User: The target is the protein with UniProt accession Q9V1V9: MSFVVIITGIPGVGKSTITRLALQRTKAKFKLINFGDLMFEEAVKAGLVNHRDEMRKLPLEIQRDLQMKVAKKISEMARQQPILLDTHATIKTPHGYLLGLPYEVIKTLNPNFIVIIEATPSEILGRRLRDLKRDRDVETEEQIQRHQDLNRAAAIAYAMHSNALIKIIENHEDKGLEEAVNELVEILDLAVKEYA

The starting antibody Fv is: VH: QVQLVQSGAEVKKPGASVKVSCETSGYTFTSYGISWVRQAPGHGLEWMGWISAYNGNTNYAQKLQGRVTMTTDTSTSTAYMELRSLRSDDTAVYYCARGRFYYYGMDVWGQGTLVTVSS VL: DIQMTQSPSSVSASVGDRVTITCRASQGISSWLAWFQHKPGKAPKLLIYAASSLQSGVPSRFSGSGSGTDFTLTISSLQPEDFATYYCQQADSFPYTFGQGTRLEIK

The predicted pose of the binder on its target:
């Protein structure tokens, strides 16, 4: 059996902090995997790139092949250990939003949960503006909400092609970081019975 | 429609070189790799090597290292395999095959090129 | 280099028979194994990739299984057009290597 949890959220929702704290507290021994990191590792092995910034320059067909290889590797790893998969459900481009996980990739991953971390557009904007390392292309609050709406829609579409349950975890100021972490820990702790 | 069309049969003397071409069509050449595979009479399939049409990186079978060179020409969507210092046991049908980077496989094949090495 | 050993080297069978061909890798190759069909005078044809995935246009009577070092190709009901030589090939790491082949002959 396998237990795979996909965690997603647009930049600025606090996903990294929630993930780190939940992994410290869960009873299960999850392997945290960033999909893009494995993509880069495979591209280096194939001699396609030397540096991470070259990944976006790869032809779409090559990127799709790498995605399938990575999905298969994750599926095989999940047989031995529960997987927390950090990835983007959508990617904003100048010409629209790209879905991050094609159908065949989702089918191969076969996740149990798709966890969506959300926050208000104003909270997201505020966090992004405080990040000194961010680029100069800052989305408006309206664009942030639209991106978050599309991210949720993408996650629903992914769930329709798998047996995954969708869980939305809100990281609002009035709800607090601790409550969001506890919600994620509850999901992660379900993996204990699958590998017991 | 994906096609790989190879150059015609060749007869060579021992010590010579041969260069087989593989002209591709119906797909984006630079998004795939090309493998070269040969079969000598009475023998099985032998993988010779692979080249990325994206960046020209190669990997060769160890027994052929030093005698084989694989190249591509992106302007003509053509892959080439050159085998030098030919011997009689290099007599074979030589195939090119397109492969996805997913597993560096061979999903569409050329028709084959017979190379005969005889004195 | 990863050596691929096929068994049996040849098999005689009748139309309608179930045929099983095995392939063993000298080290673990995960699921990165392909099966090819090769008939005289024709190019090899991909049947199965990634151990168990059926290539588009290949009849469903062909199936593959296995992972790690031991792999199996099964033809569930042999047809006249299936008489050929079959090869496994590992695609886990360069250099890729083929098995020695299994000749499937009509009885």

Expert: All structures and binding outcomes here are computed predictions, not assay results.

User: Numbering each chain sequentially, is the VH Gly99→Asp/VL Ala91→Tyr mutant an improvement? Neither original residue steadily touches the target.

Expert: Yes, a large predicted improvement, so it becomes the reference for further edits. Neither new residue makes steady contact, but VH Tyr103 now meets target Met68 and Lys69, and VH Tyr102 trades target Met68 for Ala46. The pair may act indirectly by reshaping CDR-H3.

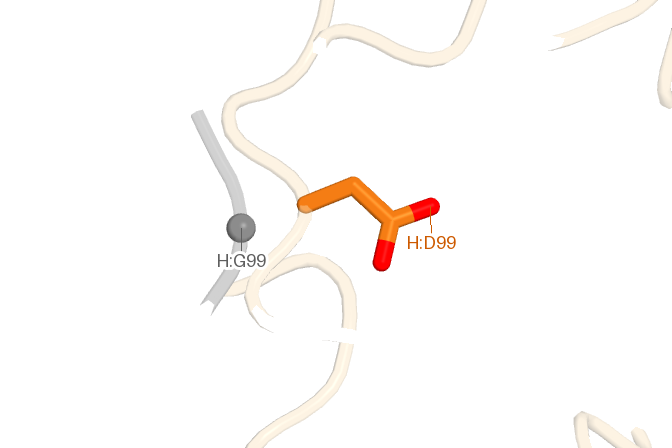
VH Gly99→Asp, with the old residue gray and the new orange; target residues, blue in close-ups, are too distant to appear. These views use one predicted model apiece and draw its polar contacts as dashes; some don't hold up in repeat predictions, and the text doesn't count them.

User: What does VL Tyr91→Ala/VL Tyr96→Arg do to the strength of the complex? Neither tyrosine has a steady target contact.

Expert: It greatly weakens the modelled complex. No reliable pose emerges, so contacts cannot explain the loss.

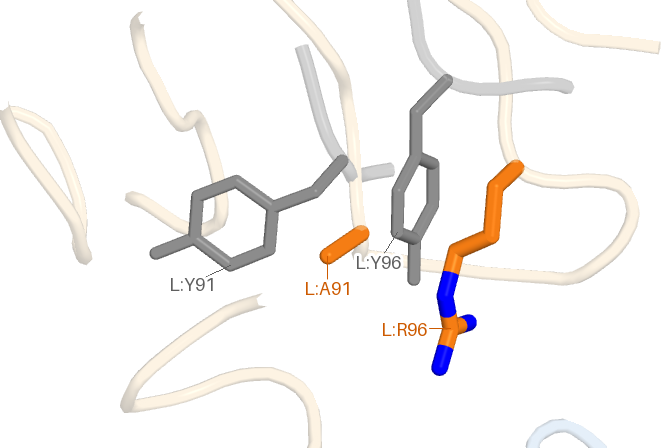
VL Tyr91→Ala/VL Tyr96→Arg, with no target residue near enough to draw.

User: Should I worry about VH Ser31→Asn/VL Tyr91→Ala? The serine rests against target Glu61 and hydrogen-bonds to it.

Expert: Yes, binding is predicted to worsen sharply. The antibody cannot be placed confidently, and either edit could be responsible.

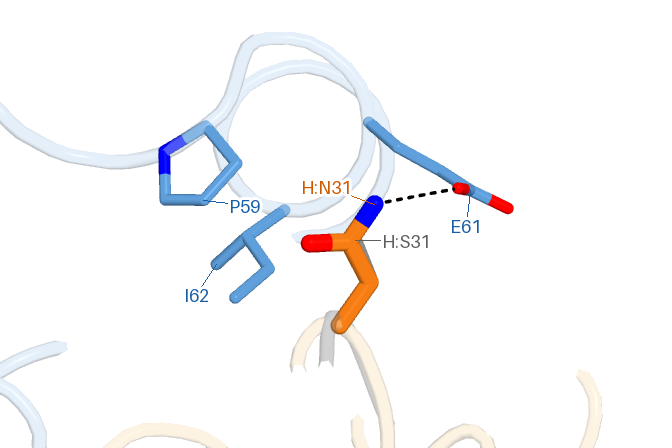
VH Ser31→Asn beside target Pro59, Glu61 and Ile62.

User: Does VH Tyr104→Arg/VL Tyr91→Ala improve or worsen binding? VH Tyr104 lies against target Asp65.

Expert: It worsens predicted binding greatly. Arginine could in principle pair with that aspartate, but no dependable pose supports this.

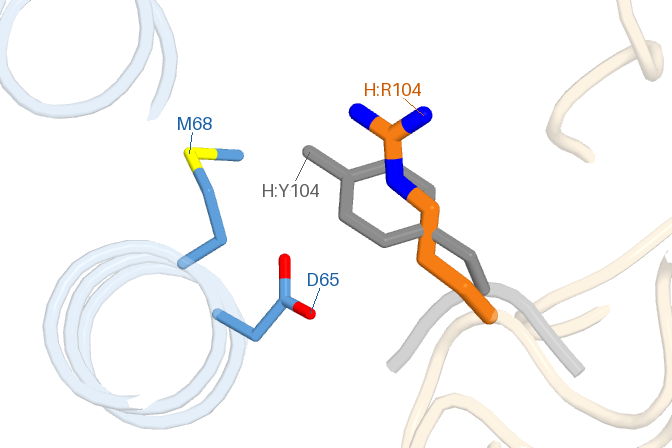
VH Tyr104→Arg with target Asp65 and Met68.

User: Is VH Tyr104→Trp/VL Tyr91→Ala an improvement? It enlarges the ring that touches target Asp65.

Expert: No, it is a large predicted step backward, with an uncertain pose. Every setback so far removes VL Tyr91, which suggests a shared cause without isolating it.

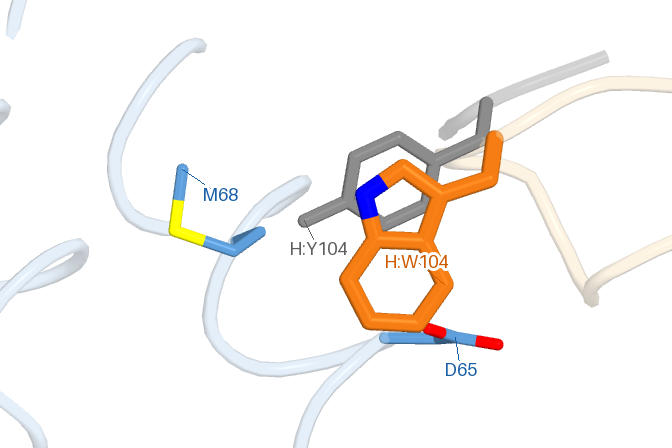
VH Tyr104→Trp with target Asp65 and Met68.

User: What does VH Asp99→Val/VL Tyr91→Ala do to the complex? Neither current residue holds a steady contact.

Expert: Nothing notable to its predicted strength, so the reference stays. VL Ala91 grazes target Lys69, and some starting contacts return, including the VH Phe101 backbone hydrogen bond to target Asp65. The need for VL Tyr91 may depend on what occupies VH position 99.

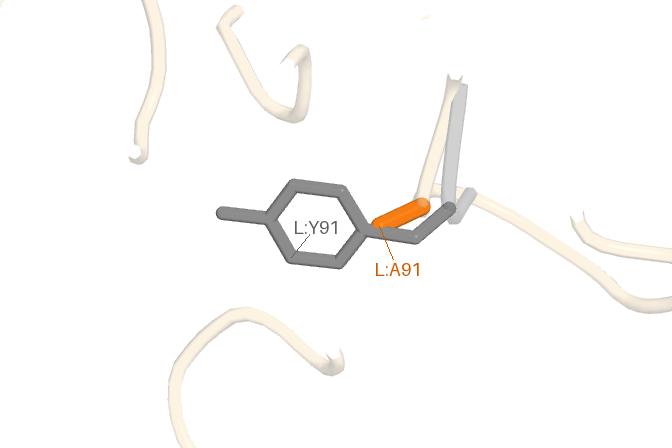
VL Tyr91→Ala, with no target residue within drawing range.

User: Should I worry about VH Asn57→Arg/VH Phe101→Leu? The asparagine hydrogen-bonds to the backbone of target Gly47, and the phenylalanine brushes target Lys69.

Expert: No, it is predicted to enhance binding slightly, and it becomes the reference. VH Arg57 lies against target Gly47, while VH Leu101 has no steady partner. These contacts do not clearly explain the gain.

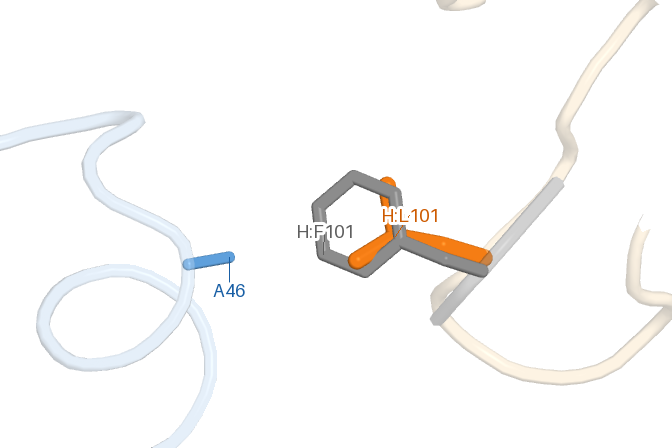
VH Phe101→Leu near target Ala46.

User: Does VH Arg57→Asn/VH Leu101→Phe/VL Tyr91→His improve or worsen binding? Only the arginine steadily touches the target, at Gly47.

Expert: Predicted binding is far worse, with no trustworthy pose. The VH edits merely undo a slight gain, so the histidine probably causes most of the loss. Its smaller, more polar ring may support the neighbouring loops poorly.

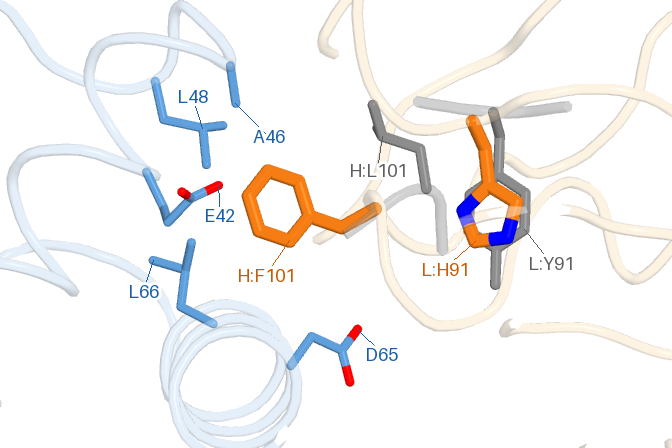
VH Leu101→Phe/VL Tyr91→His with target Glu42, Ala46, Leu48, Asp65 and Leu66.

User: Is VH Gly33→Leu/VH Arg57→Asn/VL Tyr91→Ala an improvement? Again, the only steady contact is the arginine's with target Gly47.

Expert: No, it is predicted to be on par, and the reference stays. The pose shifts: VH Leu33 meets target Leu48 and Ile62, VH Trp50 covers target Ala46 through Leu48, and VH Asn57 bonds to the target's Leu48 backbone. The added hydrophobic packing may offset losing VL Tyr91.

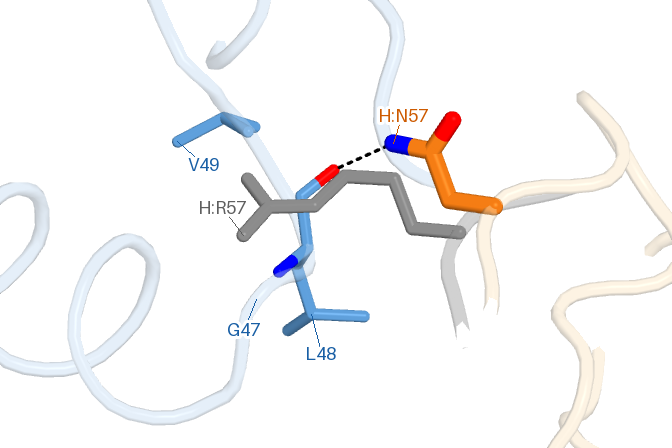
VH Arg57→Asn by target Gly47, Leu48 and Val49, with the old binder overlaid on the new pose.

User: What does VH Arg57→Asn/VH Leu101→Tyr/VL Tyr91→Ala do to the complex? Of the outgoing residues, just the arginine has a steady partner, target Gly47.

Expert: It weakens predicted binding severely. Without a credible pose, the contacts offer no explanation.

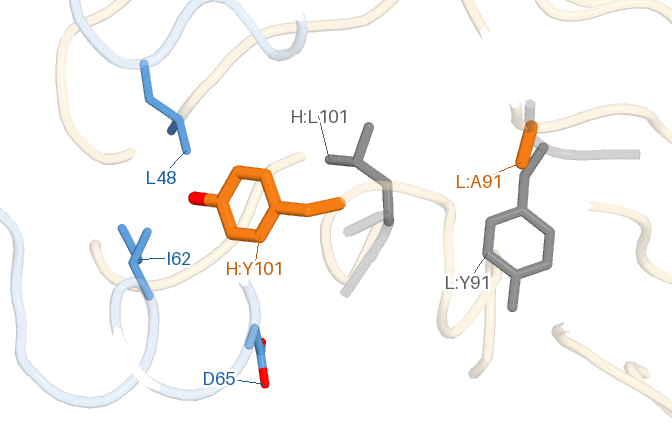
VH Leu101→Tyr/VL Tyr91→Ala with target Leu48, Ile62 and Asp65.

User: Should I worry about VH Gly33→Tyr/VH Arg57→Asn/VL Tyr91→Ala? It replaces the arginine on target Gly47 and two residues without steady contacts.

Expert: Yes, binding is predicted to fall steeply, and the pose is unresolved. The matching mutant with VH Leu33 holds level, so tyrosine may be too bulky or polar there.

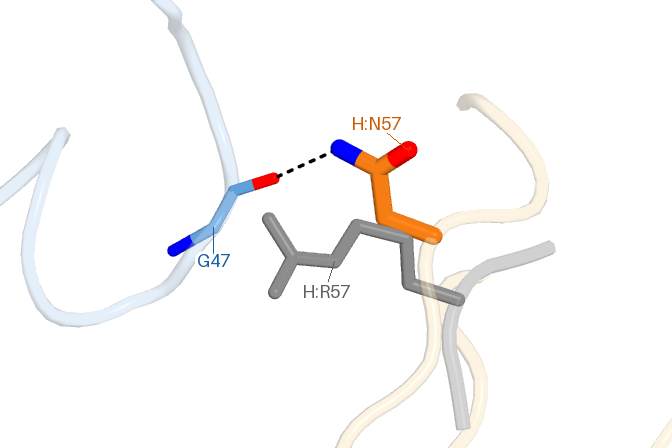
VH Arg57→Asn beside target Gly47.

User: Does VH Ser31→Thr/VH Tyr54→Phe/VL Tyr96→Trp improve or worsen binding? The serine bonds to target Glu61, VH Tyr54 covers target Leu48, Leu58, Pro59 and Ile62, and VL Tyr96 has no steady contact.

Expert: Neither; the prediction is neutral, so the edits are dropped. VH Thr31 touches target Glu61 without the hydrogen bond, VH Phe54 keeps only target Leu58 and Pro59, and VL Trp96 gains no partner. A new bond from VH Arg57 to target Asn50 may help balance the losses.

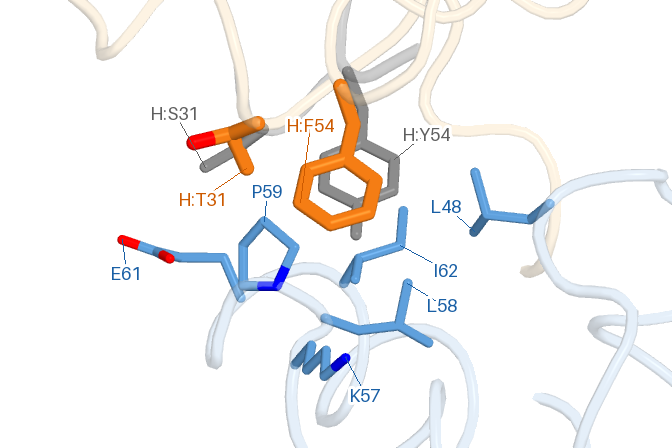
VH Ser31→Thr/VH Tyr54→Phe with target Leu48, Leu58, Pro59, Glu61 and Ile62.

User: Is VH Gly33→Leu/VH Tyr54→Phe/VL Ala50→Asp an improvement? The glycine has no steady contact, the tyrosine covers that same hydrophobic patch, and the alanine skims target Lys72.

Expert: Yes, a predicted improvement, and the new reference. In a shifted pose, VL Asp50 forms a salt bridge with target Lys72, VH Phe54 retains the whole patch, and VH Trp50 and VH Arg57 reach target Leu48. VH Leu33 makes no steady contact. Charge pairing and extra packing plausibly both help, though no edit is isolated.

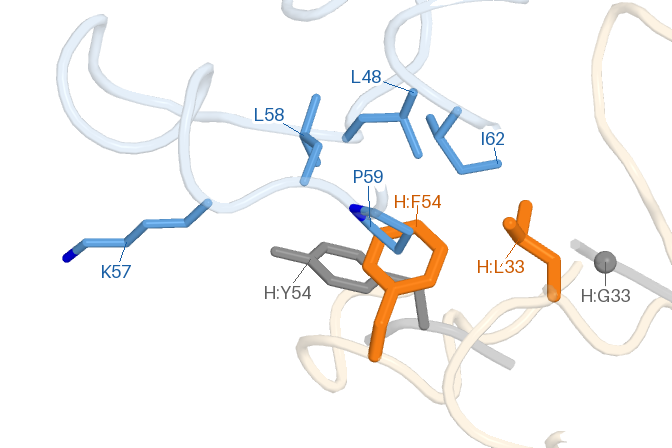
VH Gly33→Leu/VH Tyr54→Phe with target Leu48, Leu58, Pro59 and Ile62.

User: What does VH Phe54→Tyr alone do to the complex? The ring sits on target Leu48, Leu58, Pro59 and Ile62.

Expert: It greatly weakens predicted binding. The ring leaves target Leu48, and VH Asn55 loses its bond to that residue's backbone. This pose may leave little room for a hydroxyl by the nonpolar patch, although the earlier pose accommodates tyrosine.

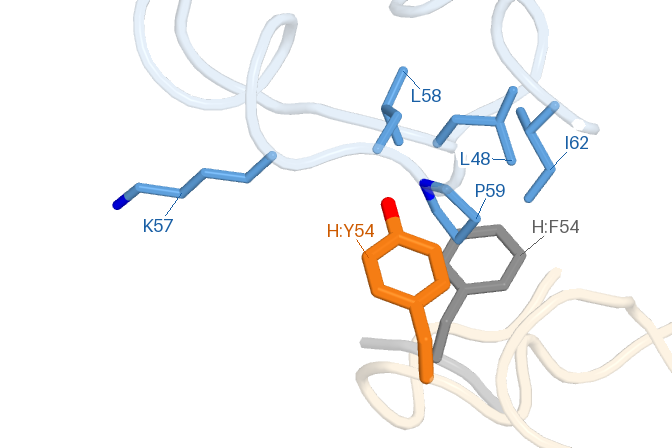
VH Phe54→Tyr with target Leu48, Leu58, Pro59 and Ile62.

User: Should I worry about VH Ser52→Thr/VL Ser30→Arg? The VH serine has no steady contact, and the VL serine lightly touches target Lys72 and Glu76.

Expert: Yes, binding is predicted to worsen. VH Thr52 grazes target Leu48. VL Arg30 forms a salt bridge with target Glu76 but also presses against target Lys73, and repulsion between those positive charges may outweigh the bridge.

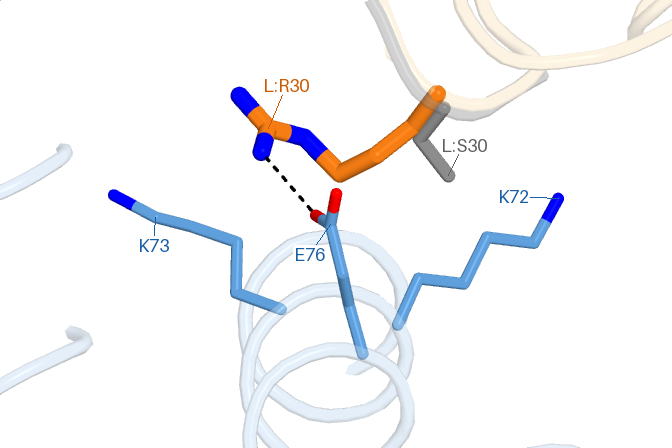
VL Ser30→Arg with target Lys72, Lys73 and Glu76.

User: Does VH Ser52→Thr/VL Tyr91→Ala improve or worsen binding? Neither outgoing residue steadily contacts the target.

Expert: It improves predicted binding slightly, and both edits are kept. VH Thr52 brushes target Leu48, and VL Ala91 brushes target Lys69. VH Leu33 now meets target Ile62 and VH Arg57 bonds to the target's Leu48 backbone, though VH Phe54 loses that leucine. As before, VH Leu33 may help make VL Tyr91 dispensable.

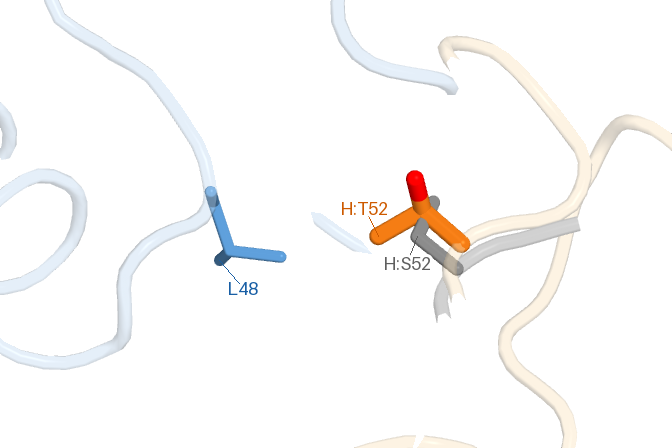
VH Ser52→Thr beside target Leu48.

User: Which design is best overall?

Expert: That latest mutant, which is predicted to bind far better than the start, with moderate confidence in its interface. It carries VH Gly33→Leu/VH Ser52→Thr/VH Tyr54→Phe/VH Asn57→Arg/VH Gly99→Asp/VH Phe101→Leu/VL Ala50→Asp.

Its sequence is: VH: QVQLVQSGAEVKKPGASVKVSCETSGYTFTSYLISWVRQAPGHGLEWMGWITAFNGRTNYAQKLQGRVTMTTDTSTSTAYMELRSLRSDDTAVYYCARDRLYYYGMDVWGQGTLVTVSS VL: DIQMTQSPSSVSASVGDRVTITCRASQGISSWLAWFQHKPGKAPKLLIYDASSLQSGVPSRFSGSGSGTDFTLTISSLQPEDFATYYCQQADSFPYTFGQGTRLEIK

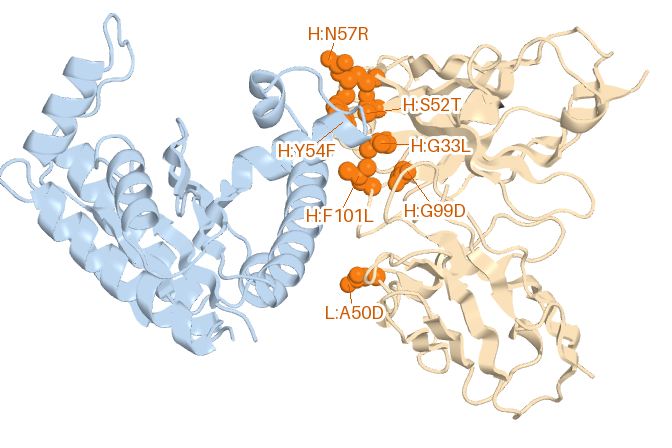
The final complex, with the target pale blue, the binder pale orange and side chains that differ from the start as orange spheres.

User: What does this target want from a binder?

Expert: The predictions favor nonpolar side chains over target Leu48, Leu58, Pro59 and Ile62, supplied by VH Leu33, VH Trp50 and VH Phe54. The phenylalanine has the most direct support. Beside them, VH Asn55 and VH Arg57 hydrogen-bond to the target's Leu48 backbone, and the long arginine also reaches target Asn50 and Glu54.

Along the target's helix, the models favor complementary charges: VH Arg100 with target Glu61, VL Asp92 with target Lys69, and VL Asp50 with target Lys72. The backbone of VH Tyr102 through Tyr104 bonds to target Asp65, while the small, polar VL Ser30 bonds to target Glu76.

They disfavor tyrosine at VH 33 and, in the shifted pose, at VH 54, as well as histidine at VL 91 and probably a positive charge at VL 30. Replacing VL Tyr91 with alanine depends on its setting, holding up only in mutants that also carry VH Val99 or VH Leu33.